A binder to this site on a bacterial integrase has to cover exposed hydrophobic side chains while accommodating the charged ones around them. The surface is mostly helical, with leucines, isoleucines and a phenylalanine set among glutamates and lysines. Burying nonpolar surface is generally rewarded, whereas taking water away from a charge is costly unless a polar partner replaces it.

Target sequence: MAHLTNIKAQGRRYFYVTKYVGKQDFTTKTCKHIYSLGNARIALERLTLWILDNNFIPKELIEIGISIDDIKNWKERVENIIKRYSL

Starting nanobody (VHH): EVQLVESGGGLVKPGGSLRLSCAASGFPFDDYTMAWFRQAPGKEREFVSAIFISGGTYYARSVKGRFTISRDNAKNSLYLQMNSLRAEDTAVYYCAAERLLGLTGTRGSFQYWGQGTLVTVSS

A model of the two together, with the target as the first chain:
């Protein structure tokens, strides 16, 4: 199941679509970044564009079964994170 | 008071061109994503084109290659150049604005809307 994550690196926040993949042989990580949304501004623009016209949604995200409601929820979460950290 | 006022609509024959304008006032225009939407009789409002504050432009598949969106931040104005018009382009065209970092937190809703300008493409 794919979900939105973010990390802070060098004073900036970066957003990813992340999937739980279970135990892996060569790492303790159970999740994998499957699509980079970029920094806060770029992520907002991408998510907004995808809501405005669903044809802009990358095929790899369609193939893993994300919905328009997922994208709307991710946009709201990015907006809240921006507000929380005064980005 | 926020206002978005569209103009430039009219009657045009298939294959013709029109240029729509949207004059904005009452908000910091440069900080807003601007978009055009349209609504044909009996249909839901649909996305036409957007121009982001980054300068990125995007088009619905039905209009890409025929329509060009632009903005002039010095004049607080948004434009839509419509070429190679077809009957199916007949609609009321709306100018809309959204501040991506606004207070709305809404799921894709634009904050401000114009009253619309009618474009009729007919023989």
């Amino acid at each position: 199941m794919a979900h939105l994550t973010n990390i802070k690196a060098q004073g900036r926040r970066y957003f990813y679509v992340t999937k739980y993949v279970g135990k892996q042989d060569f790492t303790t990580k159970t999740c994998k970044h499957i699509y980079s949304l970029g920094n806060a501004r770029i992520a907002l623009e991408r998510l907004t564009l995808w809501i405005l016209d669903n044809n802009f949604i990358p095929k790899e995200l369609i193939e893993i079964g994300i919905s328009i409601d997922d994208i709307k929820n991710w946009k709201e979460r990015v907006e809240n994170i921006i507000k929380r950290y005064s980005l | 008071e926020v206002q978005l006022v569209e103009s430039g609509g009219g009657l045009v024959k298939p294959g013709g061109s029109l240029r729509l304008s949207c004059a904005a006032s009452g908000f910091p225009f440069d900080d807003y994503t601007m978009a055009w939407f349209r609504q044909a009789p009996g249909k839901e409002r649909e996305f036409v084109s957007a121009i982001f504050i980054s300068g990125g432009t995007y088009y619905a598949r039905s209009v890409k290659g025929r329509f060009t969106i632009s903005r002039d931040n010095a004049k607080n104005s948004l434009y839509l150049q419509m070429n190679s018009l077809r009957a199916e382009d007949t609609a009321v065209y709306y100018c809309a604005a959204e501040r991506l970092l606004g207070l709305t937190g809404t799921r894709g809703s634009f904050q401000y809307w114009g009253q619309g300008t009618l474009v009729t493409v007919s023989s």

All structures and binding effects here are computed, and none is an experimental finding. Residues are numbered sequentially along each chain, without an antibody numbering scheme, and belong to the binder unless marked as the target's.

At the start, framework residues F37 and F47 surround target L52 together with F110 of CDR3, the third binding loop. CDR2 lies along the target helix bearing E45, T48 and L49, while CDR3 forms salt bridges from E98 to target K75 and from R107 to target D69. Each candidate is made from the best design so far, called the working design.

## Candidate 1: Y58L

Y58 in CDR2 rests against target L49 and F56. With Y58L in place, predicted binding is weaker than for the working design, so tyrosine stays. The candidate cannot be placed reliably on the target, leaving lost ring packing as only a plausible explanation.

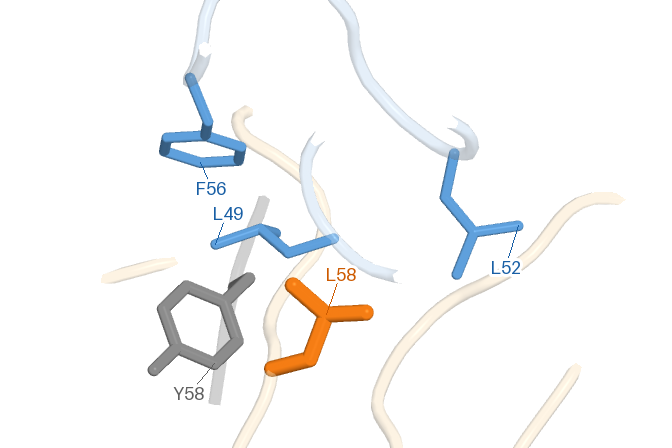
Y58L beside target L49, L52 and F56, with the old side chain gray, the new one orange and target residues blue. These views use one predicted model apiece and draw its polar contacts as dashes; the discussion ignores those that don't recur across predictions.

## Candidate 2: S54N

S54 in CDR2 hydrogen-bonds to target E45. In the presence of S54N, modelled binding appears unaffected, and serine is retained. Asparagine can also donate a hydrogen bond, but the pose is too uncertain to show whether it does.

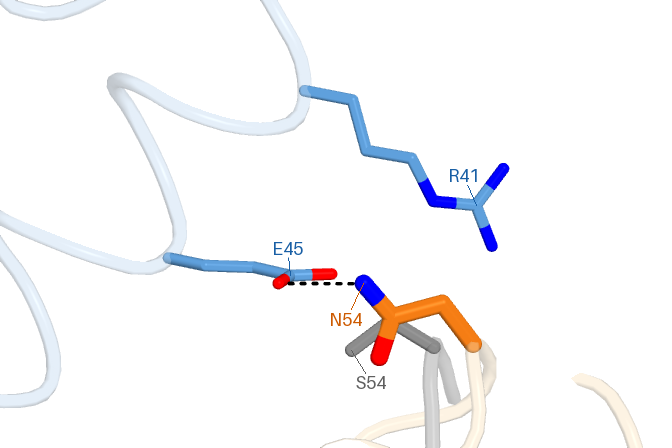
S54N with target R41 and E45.

## Candidate 3: T106Y

T106 in CDR3 grazes target K75 and E79. T106Y is predicted to be neutral for binding and is set aside. The tyrosine finds no consistent partner. Elsewhere, R61 gains contact with target N55, while L101 leaves target I82 and R107 leaves target K72, shifts that may roughly cancel.

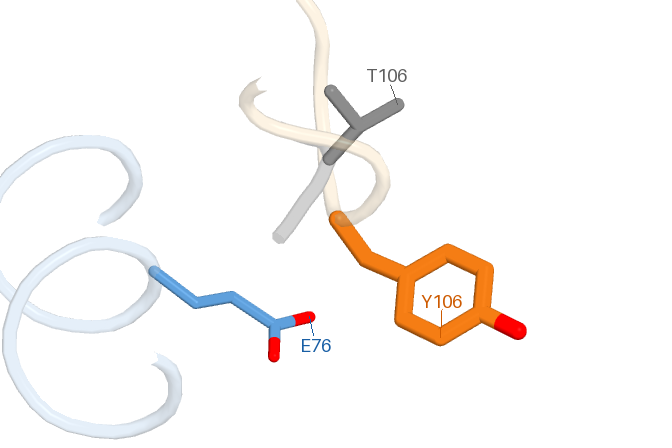
T106Y with target E76.

## Candidate 4: G105L

G105 in CDR3 only brushes target E76. The prediction for G105L is no change in binding, so glycine remains. The leucine reaches target T48, but E98 loses its salt bridge to target K75, and R107 lets go of target K72 and N73. The new packing seems to be traded against existing contacts.

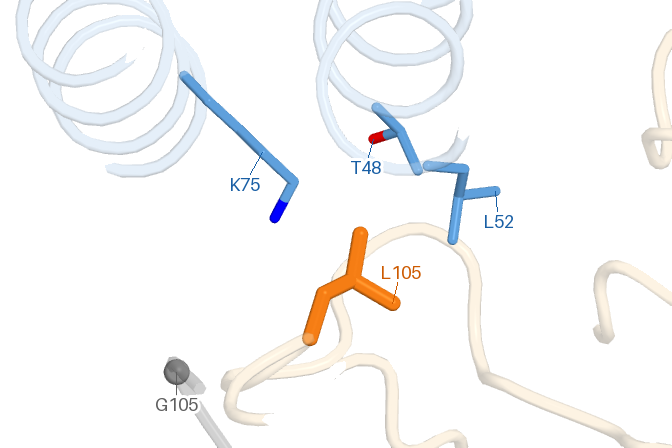
G105L with target T48, L52 and K75, the old binder superimposed on the new pose.

## Candidate 5: L101Y

L101 in CDR3 lies against target I82. Per the model, binding after L101Y moves upward, and this becomes the working design. Tyrosine keeps the same partner, so the contacts alone do not explain the gain. Its broader ring may cover that patch more fully.

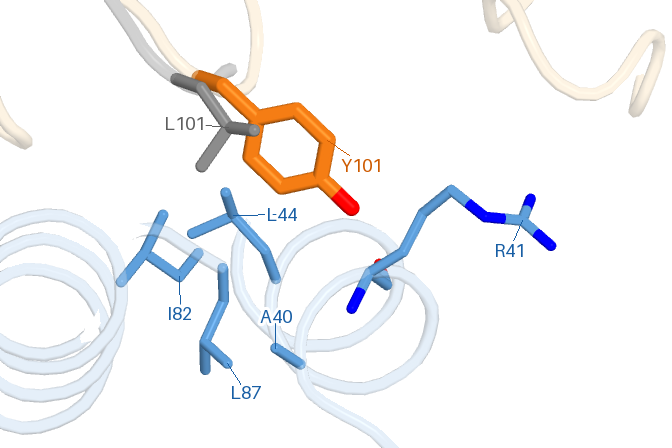
L101Y among target A40, R41, L44, I82 and L87.

## Candidate 6: T106L

The backbone of T106 now hydrogen-bonds to target E79. With T106L in place, computed binding is weaker than for the working design, and the change is dropped. Leucine makes no lasting target contact. Since the lost bond came from the backbone, threonine's side chain may help indirectly by shaping the loop, although tyrosine was tolerated before this bond appeared.

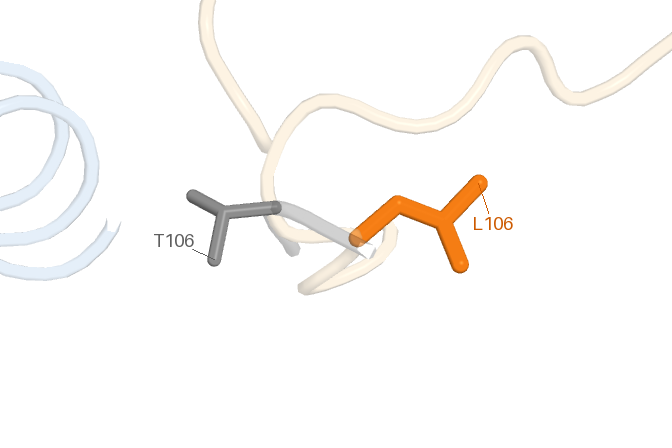
T106L, the old binder superimposed on the new pose, with no target residue near enough to draw.

## Candidate 7: T33N, G56S and Y59A

T33 in CDR1 has no regular target partner, while in CDR2, G56 skims target E45 and Y59 skims target F56. In the presence of T33N, G56S and Y59A, predicted binding appears enhanced, and all three enter the working design.

S56 hydrogen-bonds to target E45, whereas N33 remains unengaged and A59 stays marginal to target F56. A hydroxyl suits a carboxylate, making the serine an attractive explanation, but no candidate separates its effect from the other two.

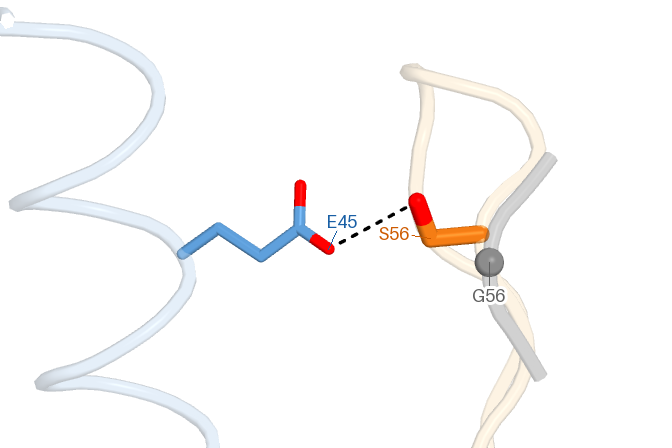
G56S with target E45.

## Candidate 8: L103I

L103 in CDR3 makes glancing contact with target K83. L103I is neutral for binding in the model and is not kept. Isoleucine is similarly peripheral, just reaching target E79, which may be why the branching matters little. Meanwhile F52 gains packing with target L52, and Y58 loses its packing with target E45.

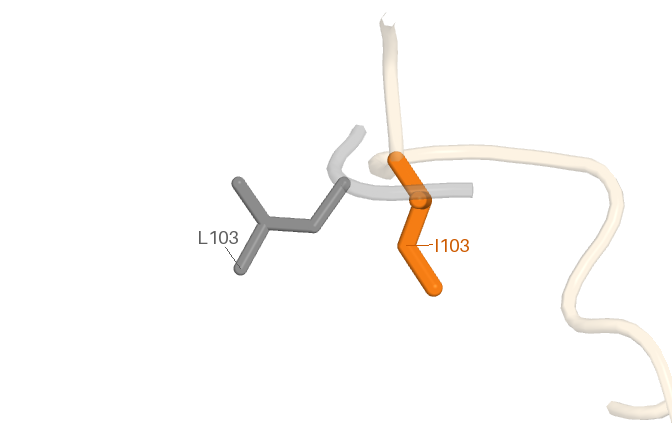
L103I, with no target residue close enough to show.

## Candidate 9: G105L

In the present working design, G105 has no stable contact with the target. G105L gives a worse predicted binder and is discarded. The leucine now lies against target E76, E79 and N80, where it may displace water from polar groups without offering hydrogen bonds. The same change was neutral when it met target T48, so its effect seems to depend on where the loop puts it.

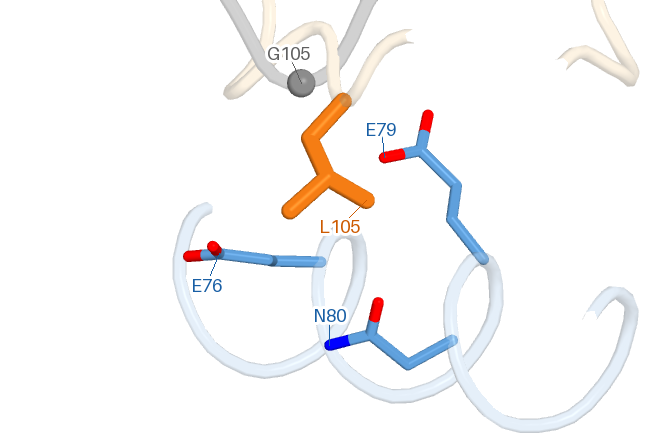
G105L with target E76, E79 and N80.

## Candidate 10: A59Y, Y101L and R107E

A59 sits at the fringe of target F56. Y101 lies against target R41 and I82 and hydrogen-bonds to that arginine. R107 hydrogen-bonds to target N73 and now pairs with target E76. Per the model, binding after A59Y, Y101L and R107E moves downward, so none is kept.

Y59 stays marginal, L101 retains only target I82, and E107 has no steady partner. E98 is no longer close to the like charge of target E79, but any relief is apparently too small. Undoing the favorable L101Y and reversing a charge near target E76 could both contribute, though their shares cannot be separated.

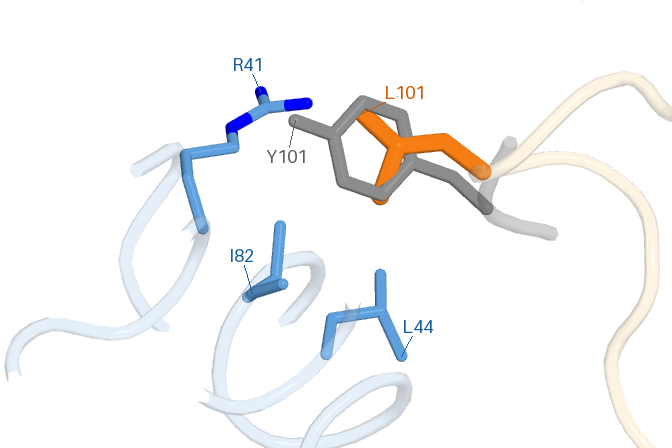
Y101L with target R41, L44 and I82.

## Candidate 11: F52M

F52 in CDR2 spans target E45, T48 and L49. With F52M in place, predicted binding is far weaker than for the working design, which keeps phenylalanine. Methionine holds on to target E45 alone. A narrow, flexible chain probably cannot cover neighboring helical turns as a flat ring does.

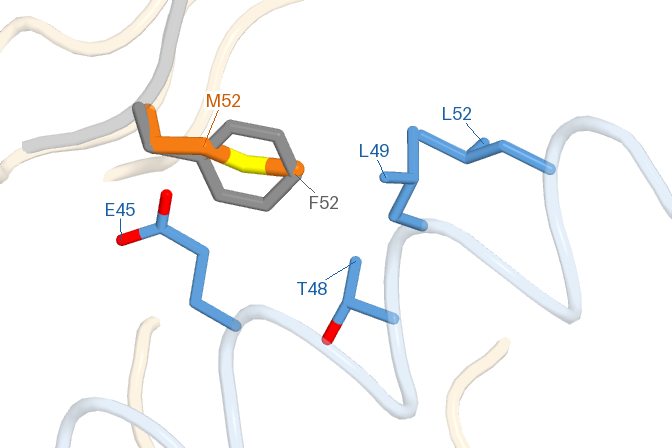
F52M with target E45, T48, L49 and L52.

## Candidate 12: R99G

R99 in CDR3 makes no sustained target contact. In the presence of R99G, computed binding appears enhanced, and the change is carried forward. Glycine has no partner either, and Y58 loses packing with target E45, so the contacts do not explain the gain. Glycine might let the loop adopt a more suitable shape.

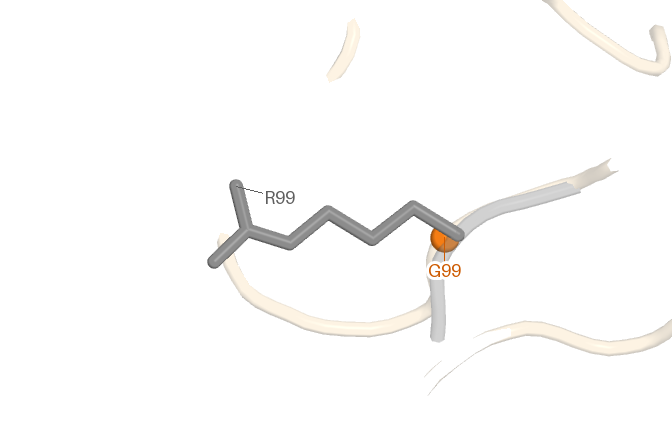
R99G, with no target residue within drawing distance.

## Candidate 13: G102K

G102 in CDR3 lightly touches target E79. G102K is predicted to be favorable for binding and joins the working design. The lysine forms a salt bridge with target E79, although it also approaches the positive target K75. L100 additionally settles against target E79, I82 and K83. The charge pair and added packing probably outweigh the repulsion.

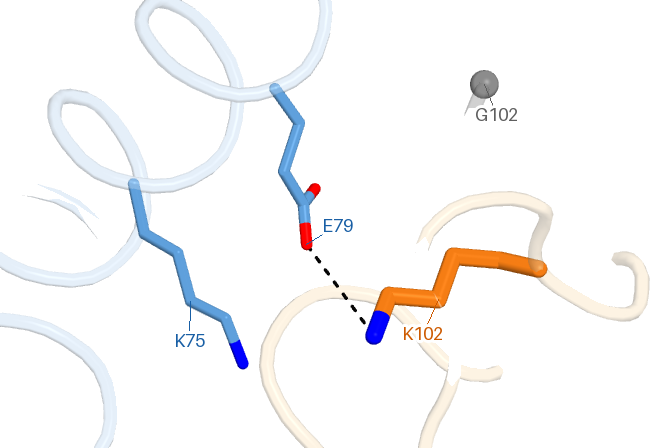
G102K with target K75 and E79, the old binder superimposed on the new pose.

## Candidate 14: L100V

L100 in CDR3 now contacts target E79, I82 and K83. L100V yields a worse binder in the model, so leucine stays. The shorter valine loses those contacts, Y101 parts from target K83, and K102 moves away from target K75 and E79, breaking its salt bridge. Leucine's reach may help seat this whole stretch of loop.

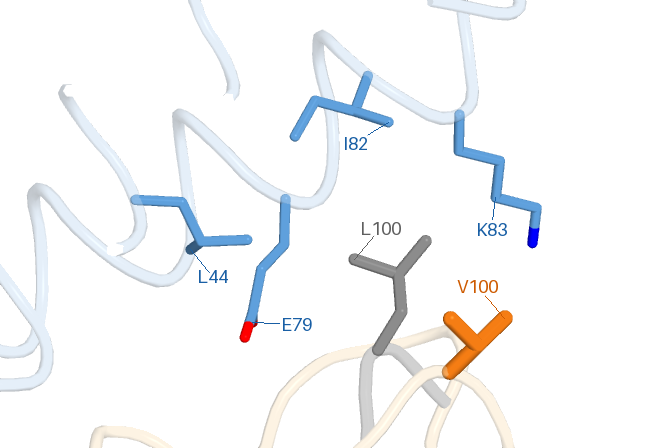
L100V with target L44, E79, I82 and K83.

## Candidate 15: F52Y

F52 still covers target E45, T48 and L49. Per the model, binding after F52Y moves sharply downward, and the change is rejected. No trustworthy pose emerges, so the cause is uncertain. The added hydroxyl may be crowded or buried without a partner. Together with the methionine result, this suggests a close fit to a nonpolar ring.

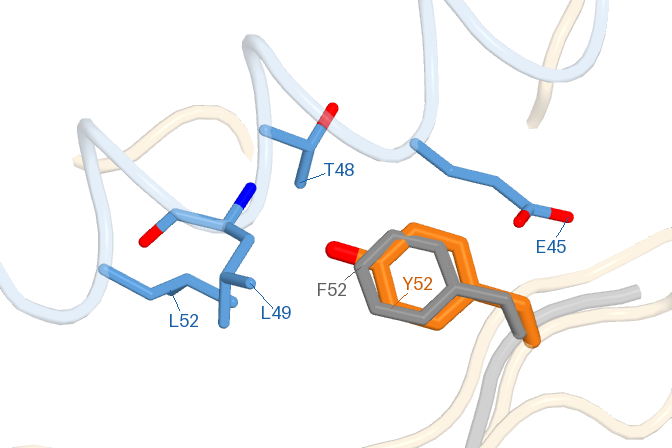
F52Y with target E45, T48, L49 and L52.

## Candidate 16: Y58N

Y58 now lies across target E45, L49 and F56 and hydrogen-bonds to that glutamate. With Y58N in place, binding is expected to be weaker than for the working design, which is unchanged. Asparagine keeps only target L49, and L100 loses its packing with target E79, I82 and K83. A small polar side chain seems unable to match the ring's span.

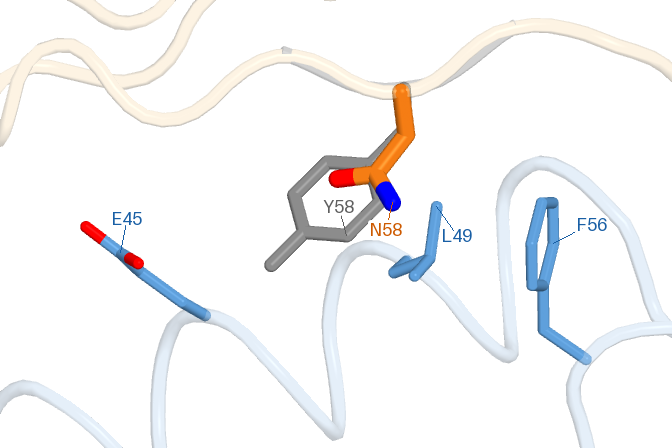
Y58N with target E45, L49 and F56.

## Candidate 17: R107H

R107 in CDR3 hydrogen-bonds to target N73 and forms a salt bridge with target E76. In the presence of R107H, predicted binding appears unaffected, and arginine is retained.

Histidine rests against target E76 and hydrogen-bonds to target E79 and N80, both of which Y101 now also contacts. Against that, L100 loses its packing with target E79, I82 and K83, and K102 nears the positive target R41. One arrangement of the loop seems to replace another of similar value.

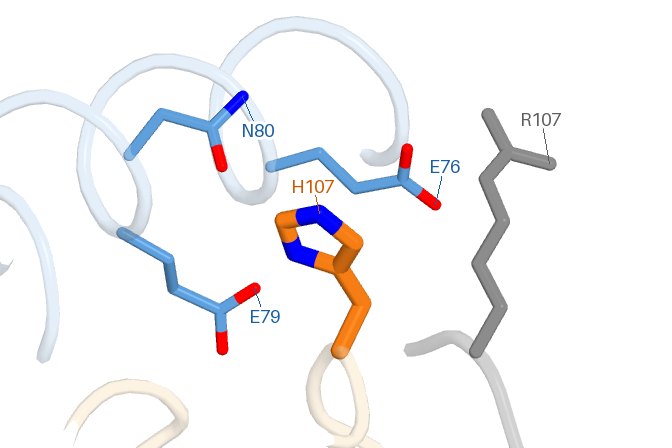
R107H with target E76, E79 and N80, the old binder superimposed on the new pose.

## Candidate 18: Y58M

Y58 offers its ring to target E45, L49 and F56, along with a hydrogen bond to the glutamate. Y58M is predicted to be strongly unfavorable for binding, so tyrosine remains. Methionine touches only target L49, while F52 loses that same partner and S56 loses its bond to target E45. Since leucine, asparagine and methionine all fall short, tyrosine probably supplies a combination of breadth and hydrogen bonding that steadies CDR2.

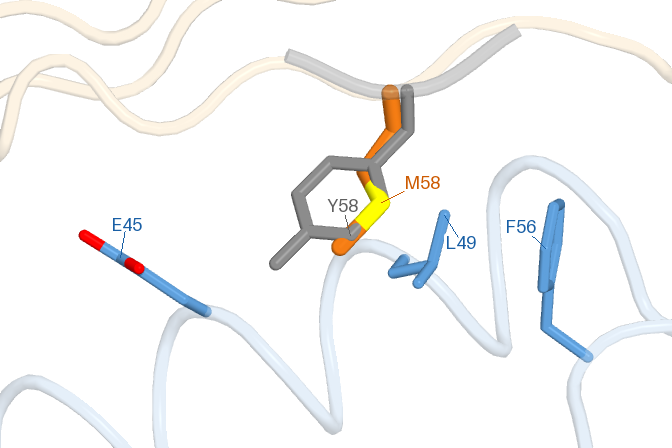
Y58M with target E45, L49 and F56.

## The resulting design

The best design overall is candidate 13, carrying T33N, G56S, Y59A, R99G, L101Y and G102K. It is predicted to bind far better than the starting nanobody, and its interface is modelled with confidence.

Final sequence: EVQLVESGGGLVKPGGSLRLSCAASGFPFDDYNMAWFRQAPGKEREFVSAIFISGSTYAARSVKGRFTISRDNAKNSLYLQMNSLRAEDTAVYYCAAEGLYKLTGTRGSFQYWGQGTLVTVSS

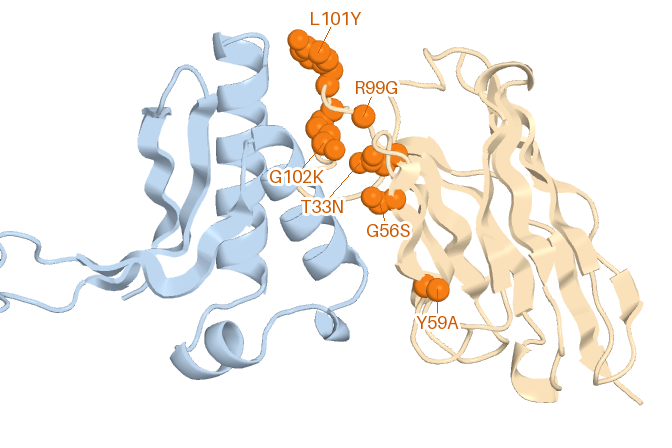
The whole final complex, with the target pale blue, the binder pale orange and side chains that differ from the start as orange spheres.

## What this target wants

The predictions favor aromatic coverage of the target surface from E45 to F56, specifically by phenylalanine at binder position 52 and tyrosine at 58. F37, F47 and F110 enclose target L52, though their importance is untested. Small hydrogen-bond donors at 54 and 56 suit target E45, with S56 assessed only alongside T33N and Y59A.

In CDR3, the predictions favor leucine at 100 and tyrosine at 101 near target I82 and K83, lysine at 102 opposite target E79, and glycine at 99 for reasons the contacts leave open. Position 107 accepts arginine or histidine beside target E76.

They argue against replacing either CDR2 ring at 52 or 58, even with a close relative, shortening L100, or putting leucine at 105 or 106 near the target's acidic patch. Glutamate at 107 is also suspect, although it was tried only in combination.